Researcher: Which surface does this 86-residue minibinder cover on its target, the UPF0033 domain-containing protein from Ostreibacterium oceani?

The target sequence is: MPHAAETQTEPHCEPLCDGQATPFADETITEIVDARGLICPLPVLKTRLALSTMQSGQCVQVMATDATSQDDMPVFAELTGHTLRKKTTLHENGQAVFVYLFEAK

The starting binder is: ISEEMYERIMSAQRRARDTGNPEEFVEFLRKIAEENPDETEVAKFLNEMLDELIEQYREDPTEEIVEMMKAVTAFFVRFLRKLKRR

Modeller: A mostly helical patch. The binder's fourth helix lies across the target's nonpolar Pro41, Leu42, Val44, Leu45, Val75 and Leu79, and reaches its Asp72. The third helix meets the target's Arg48, Leu49, Ser52 and Leu79. These structures and all binding outcomes are computed, not measured.

Researcher: If the binder took the swaps L50P and M69W, would predicted binding suffer?

Modeller: Yes, severely. In the starting design, binder Leu50 rests against target Arg48, and binder Met69 against target Leu45. The variant has no reliable pose. Proline may break the third helix and tryptophan may crowd the interface, but their effects can't be separated.

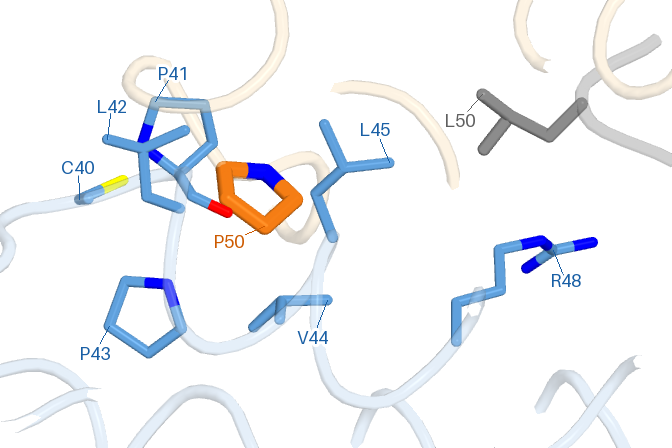
L50P overlaid on the earlier pose near target Leu45 and Arg48, with the old side chain gray, the new one orange and target residues blue. In every panel, a dashed line is a polar contact in that particular model; a bond that most other predictions lack is treated as absent in the text.

Researcher: Would L50R alone disrupt binding?

Modeller: Yes, predicted binding is badly disrupted, and again the binder can't be placed with confidence. Its Leu50 offers target Arg48 a neutral surface to lie against. An arginine there probably brings extra bulk and a repelling positive charge.

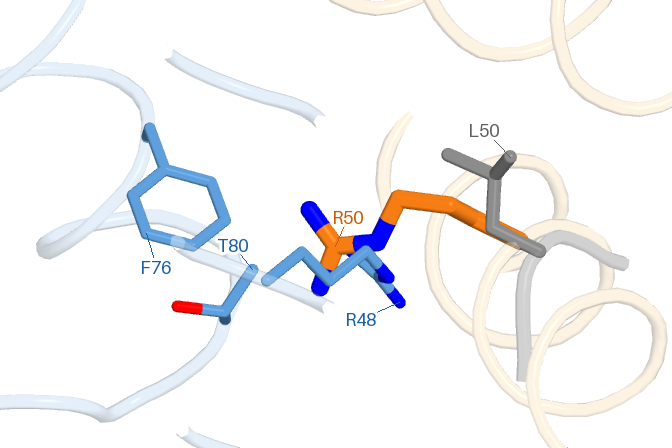
L50R overlaid on the earlier pose, with target Arg48, Phe76 and Thr80.

Researcher: Compare the Y57H, R81E variant with the best design so far: which binds more tightly?

Modeller: The best design so far, still the starting one, is predicted to. Binder Arg81 forms a salt bridge with target Asp72, whereas glutamate puts two negative charges together. Binder Tyr57 only grazes target Leu49, and histidine makes no lasting contact. The charge reversal seems the likelier cause.

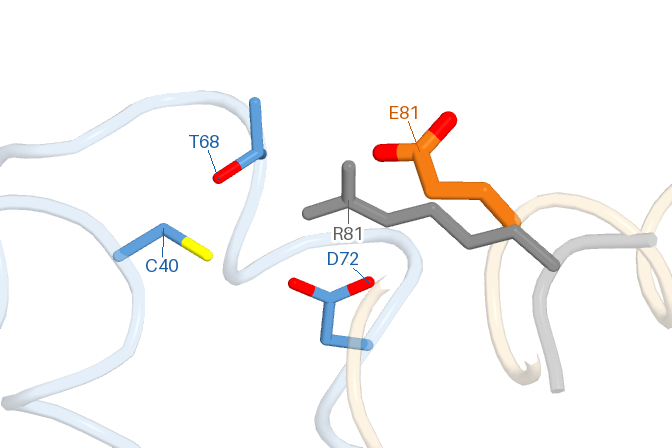
R81E with target Cys40, Thr68 and Asp72.

Researcher: Is binding enhanced by R58S with K70W?

Modeller: No, predicted binding is greatly diminished. Binder Arg58 hydrogen-bonds to the side chain and backbone of target Ser52, while binder Lys70 leans on target Leu42. Serine may be too short, or tryptophan too bulky, but the variant gives no trustworthy pose to settle it.

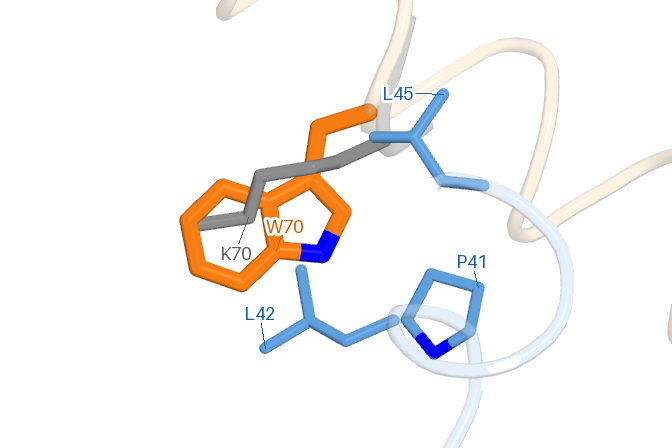
K70W with target Pro41, Leu42 and Leu45.

Researcher: Assuming a variant with K70E and K84R were built, would it beat the best design so far?

Modeller: Probably not; they are predicted to be even. Binder Glu70 touches target Leu42 as lysine does, suggesting that this contact needs no positive charge. Binder Arg84 keeps the contact with target Val75 and adds a hydrogen bond to the backbone of target Asp71, for no net benefit. Neither swap is kept.

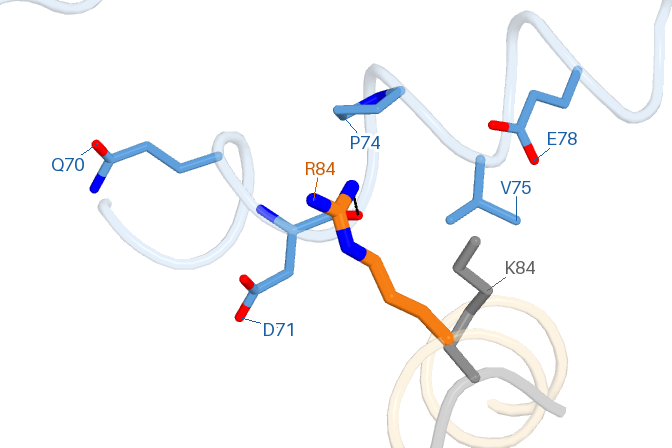
K84R with target Asp71, Val75 and Glu78.

Researcher: Which better describes the Y57A variant, a stronger binder or a weaker one?

Modeller: Neither; its modelled binding is equivalent, and tyrosine stays. Alanine gives up the faint touch between binder Tyr57 and target Leu49. The ring seems dispensable here, which supports blaming R81E for the earlier loss alongside Y57H.

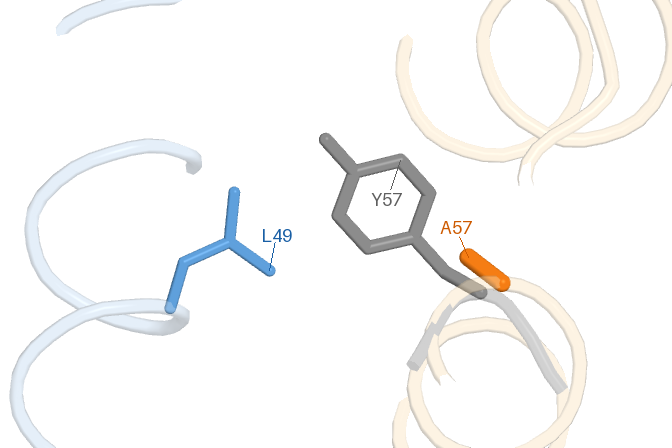
Y57A with target Leu49.

Researcher: If N47P and I54T were made, would binding suffer?

Modeller: Yes, it is expected to. Binder Asn47 hydrogen-bonds to target Arg48; proline instead touches target Thr80 and may strain the helix. Binder Ile54 covers target Arg48 and Leu49, and threonine trades that packing for a hydrogen bond to the arginine. The new contacts apparently don't repay the lost ones.

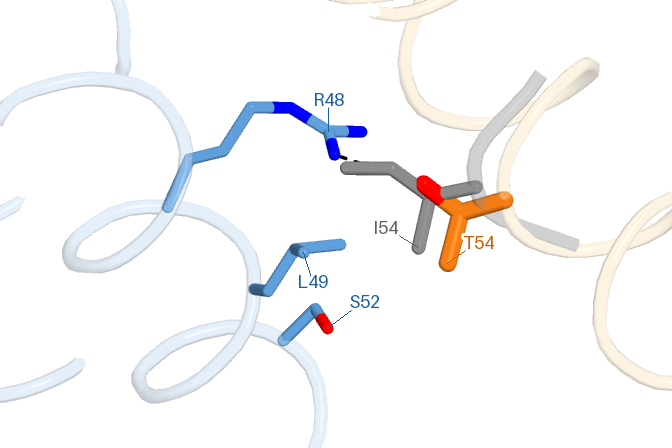
I54T with target Arg48, Leu49 and Ser52.

Researcher: Would A43S with V77K disrupt binding?

Modeller: Yes, the predicted loss is large, with no dependable pose. Binder Ala43 normally meets target Leu79, and binder Val77 sits against target Val44 and Asp72. Both swaps make nonpolar contact residues polar. Burying lysine could be costly even near an aspartate, though neither swap is isolated.

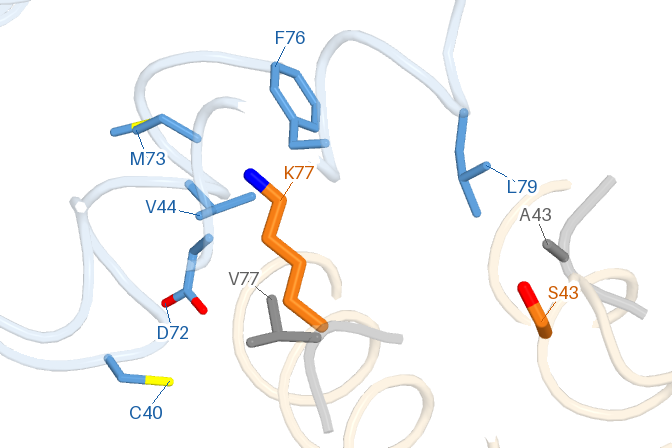
V77K and A43S overlaid on the earlier pose, with target Val44, Asp72 and Leu79.

Researcher: Compare the R58N, V77I variant with the best design so far: which binds more tightly?

Modeller: The variant, by prediction, so both swaps carry forward. Binder Ile77 keeps valine's contact with target Val44 and reaches the target's Cys40 and Pro41 in place of Asp72. Binder Asn58 only brushes target Ser52, without arginine's hydrogen bonds. Fuller nonpolar packing from isoleucine's extra carbon is a plausible reason, but the gain belongs to the pair.

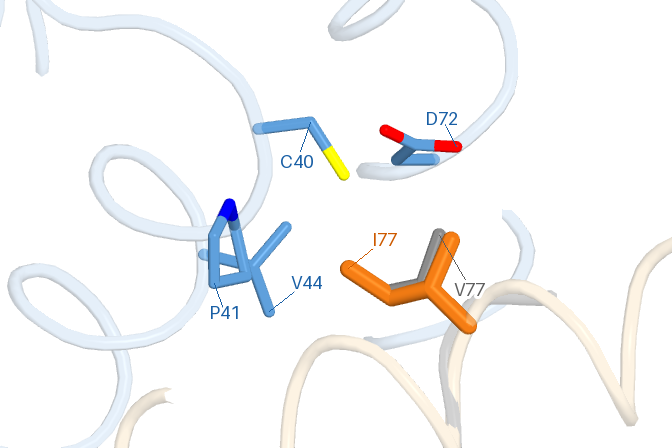
V77I with target Cys40, Pro41, Val44 and Asp72.

Researcher: Is binding enhanced by adding M68V and K84A?

Modeller: Yes, predicted binding is enhanced, and both are kept. Binder position 68 has no stable target contact with either side chain. Binder Lys84, which by now forms a salt bridge with target Glu78, loses it on becoming alanine. The contacts don't explain this improvement.

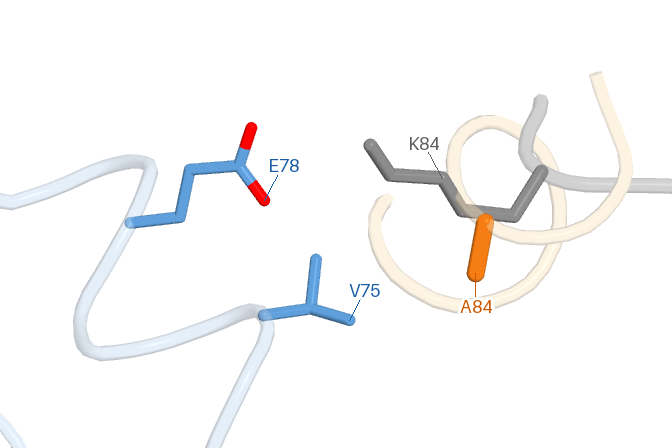
K84A with target Val75 and Glu78.

Researcher: Assuming a variant with A43I and K44L were built, would it beat the best design so far?

Modeller: Most likely, yes; it is predicted to bind better, and both swaps stay. Binder Ala43 hardly reaches target Leu79 at this stage, while the larger isoleucine packs against it. Binder position 44 stays off the target, and binder Asn47 loses a backbone hydrogen bond to target Arg48. Covering the leucine may drive the gain, though K44L could contribute indirectly.

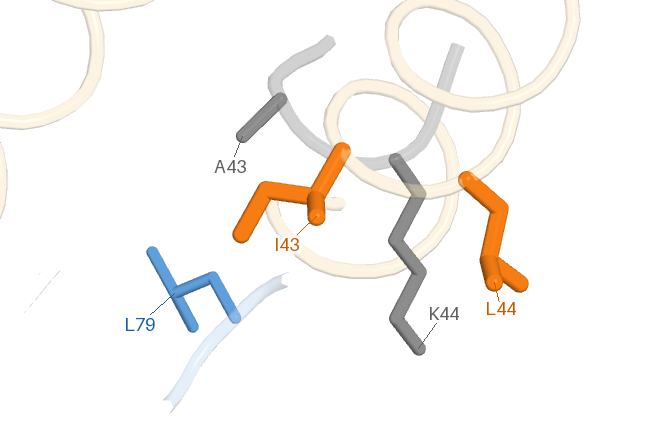
A43I and K44L with target Leu79.

Researcher: Is the L80M variant better described as a stronger binder or a weaker one?

Modeller: A stronger one in the predictions, and it becomes the best design so far. Binder Leu80 touches the target's Val75 and Leu79; methionine keeps those and adds the target's Asp72 and Phe76. The binder's own Phe76 also gains contact with target Leu79. A flexible, unbranched side chain probably follows this helical surface more closely.

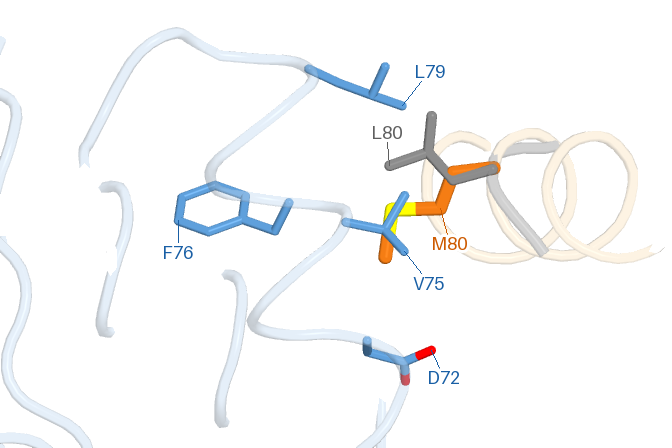
L80M with target Asp72, Val75, Phe76 and Leu79.

Researcher: If I1P and K70I were made, would binding suffer?

Modeller: Yes, modelled binding falls sharply. The binder's first residue makes no regular contact before or after. Binder Ile70 keeps lysine's contact with target Leu42 and adds target Pro41, and binder Asn47 regains its backbone hydrogen bond to target Arg48. Nothing in those contacts accounts for the fall.

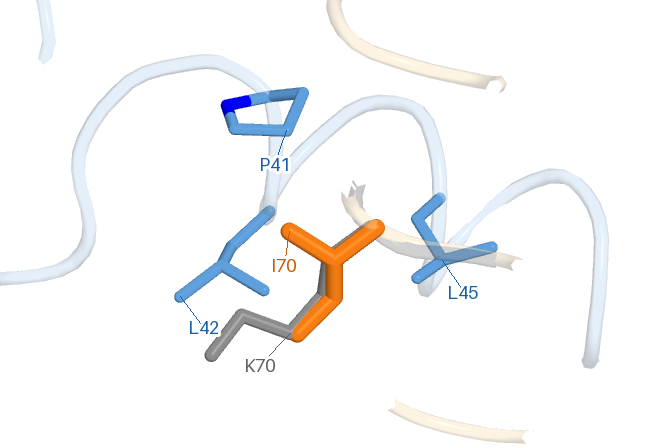
K70I, from the variant that includes I1P, with target Pro41, Leu42 and Leu45.

Researcher: Would K70I by itself disrupt binding?

Modeller: Yes, the predicted loss is again large, so it doesn't require I1P. Binder Ile70 adds the same contact with target Pro41. Binder Asn47 regains its backbone bond to target Arg48 but loses one to the backbone of target Leu79. Perhaps a stiff, branched side chain seats the helix less well than a flexible, polar one.

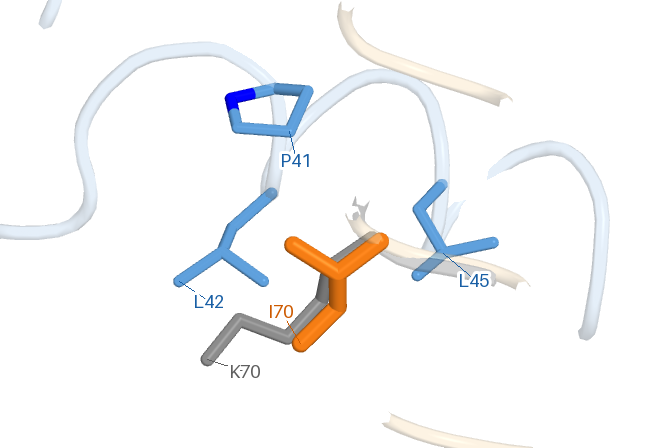
K70I alone, with target Pro41, Leu42 and Leu45.

Researcher: Between the K70E, M80K variant and the best design so far, which binds more tightly?

Modeller: The best design so far, by a wide predicted margin. Binder Glu70 holds target Leu42 and adds target Leu45. Binder Lys80 retains only target Val75, giving up methionine's contacts with the target's Asp72, Phe76 and Leu79. Since K70E is tolerated alongside K84R, a charge on this largely nonpolar patch is the main suspect.

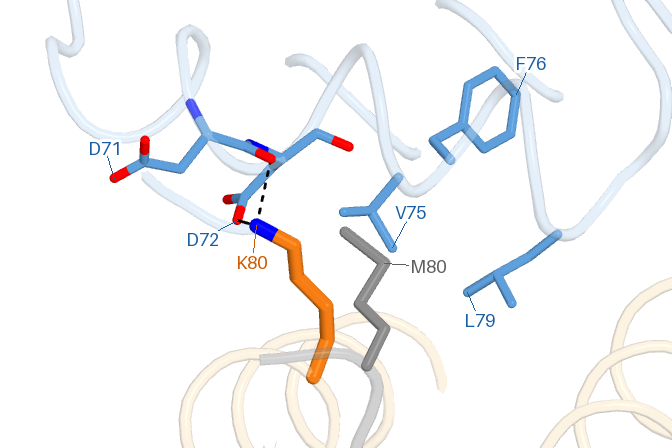
M80K with target Asp72, Val75, Phe76 and Leu79.

Researcher: Is binding enhanced by I54V with L83Y?

Modeller: No, it is predicted to be much diminished, and the pose shifts. Binder Val54 loses isoleucine's hold on target Arg48 and Leu49, while binder position 83 makes no consistent contact either way. Binder Asn47 also loses its bond to the backbone of target Leu79. Valine may be too short, although tyrosine could share the blame.

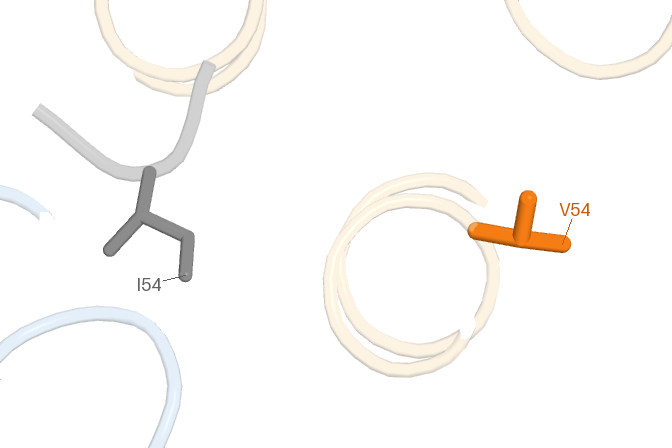
I54V with the old binder overlaid on the new pose and no target residue near enough to draw.

Researcher: Assuming K70I and A71V were built in together, would that beat the best design so far?

Modeller: Probably not; it is expected to fall far short. Binder Ile70 again touches target Pro41 as well as Leu42, with the same exchange of hydrogen bonds at binder Asn47. Binder position 71 doesn't engage the target as alanine or valine, and the swap offers no rescue.

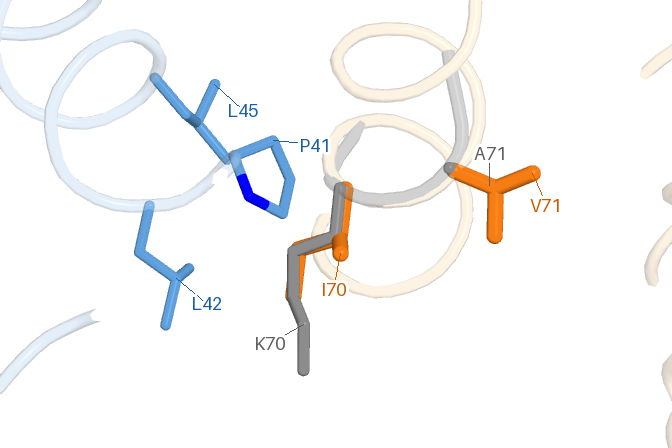
K70I and A71V with target Pro41, Leu42 and Leu45.

Researcher: Does I43L make a stronger binder or a weaker one?

Modeller: A weaker one, as modelled. Both side chains lie against target Leu79, and binder Asn47 even recovers its backbone bond to target Arg48, so the contacts leave the loss unexplained. Leucine and isoleucine are the same size, which suggests that shape matters here.

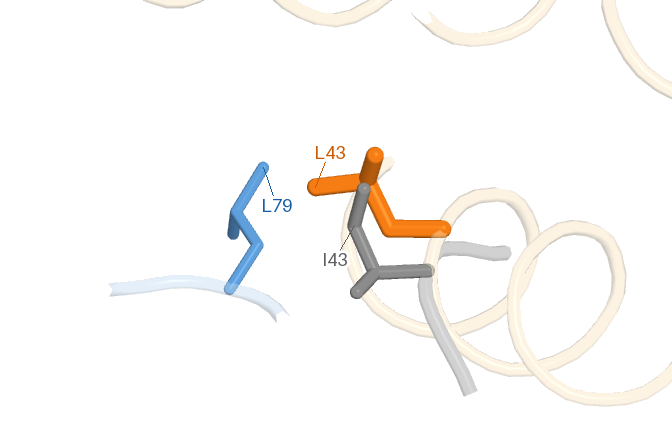
I43L with target Leu79.

Researcher: If N58L were made, would binding suffer?

Modeller: No, predicted binding holds steady, and asparagine stays. In the best design so far, binder Asn58 hydrogen-bonds to target Ser52. Leucine rests on target Thr53 instead, while binder Met69 loses touch with target Leu49. The changes seem to cancel.

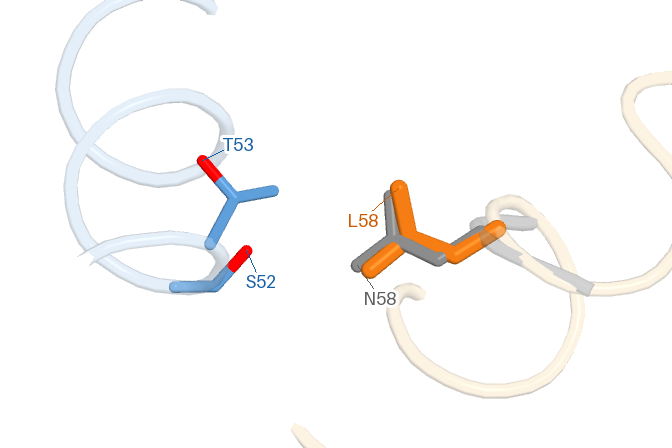
N58L with target Ser52 and Thr53.

Researcher: Which design is best overall?

Modeller: The one carrying A43I, K44L, R58N, M68V, V77I, L80M and K84A. It is predicted to bind far better than the starting design, with a confidently modelled interface.

Its sequence is: ISEEMYERIMSAQRRARDTGNPEEFVEFLRKIAEENPDETEVILFLNEMLDELIEQYNEDPTEEIVEVMKAVTAFFIRFMRKLARR

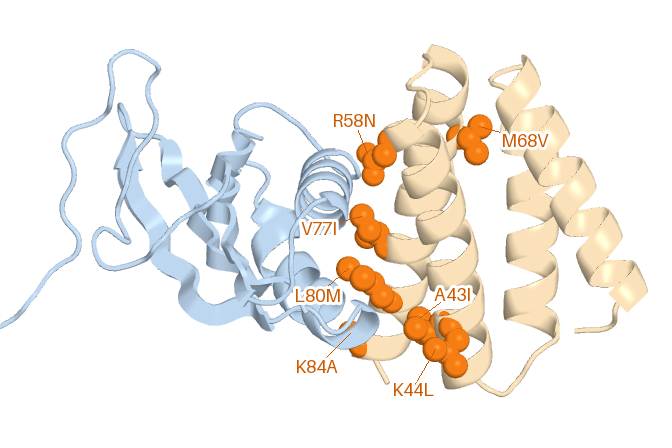
The whole final complex, with the target pale blue, the binder pale orange and side chains that differ from the start as orange spheres.

Researcher: So what does this target want from a binder?

Modeller: The predictions favor closely fitted nonpolar side chains on two helices. Binder Ile77, Thr73 and Ala74 cover the region around target Pro41, and binder Met69 lies on target Leu45 and Leu49. Binder Met80, Ile43 and Phe76 gather around target Leu79. The clearest preferences there, from single swaps, are methionine over leucine at binder position 80 and isoleucine over leucine at 43.

They also favor keeping partners for two target charges. Target Arg48 gets packing from binder Leu50 and Ile54, a hydrogen bond from binder Asn47 and a salt bridge from binder Asp51, while target Asp72 pairs with binder Arg81. Binder position 70 seems to suit a flexible, charged residue, and positions 57, 58 and 84 are more forgiving.

In the binder, the predictions argue against arginine at 50 and isoleucine at 70, despite the latter's added contact. Less certainly, since these swaps come in pairs, they disfavor proline in the third helix, lysine at 77 or 80, a smaller residue at 54, and a negative charge facing target Asp72.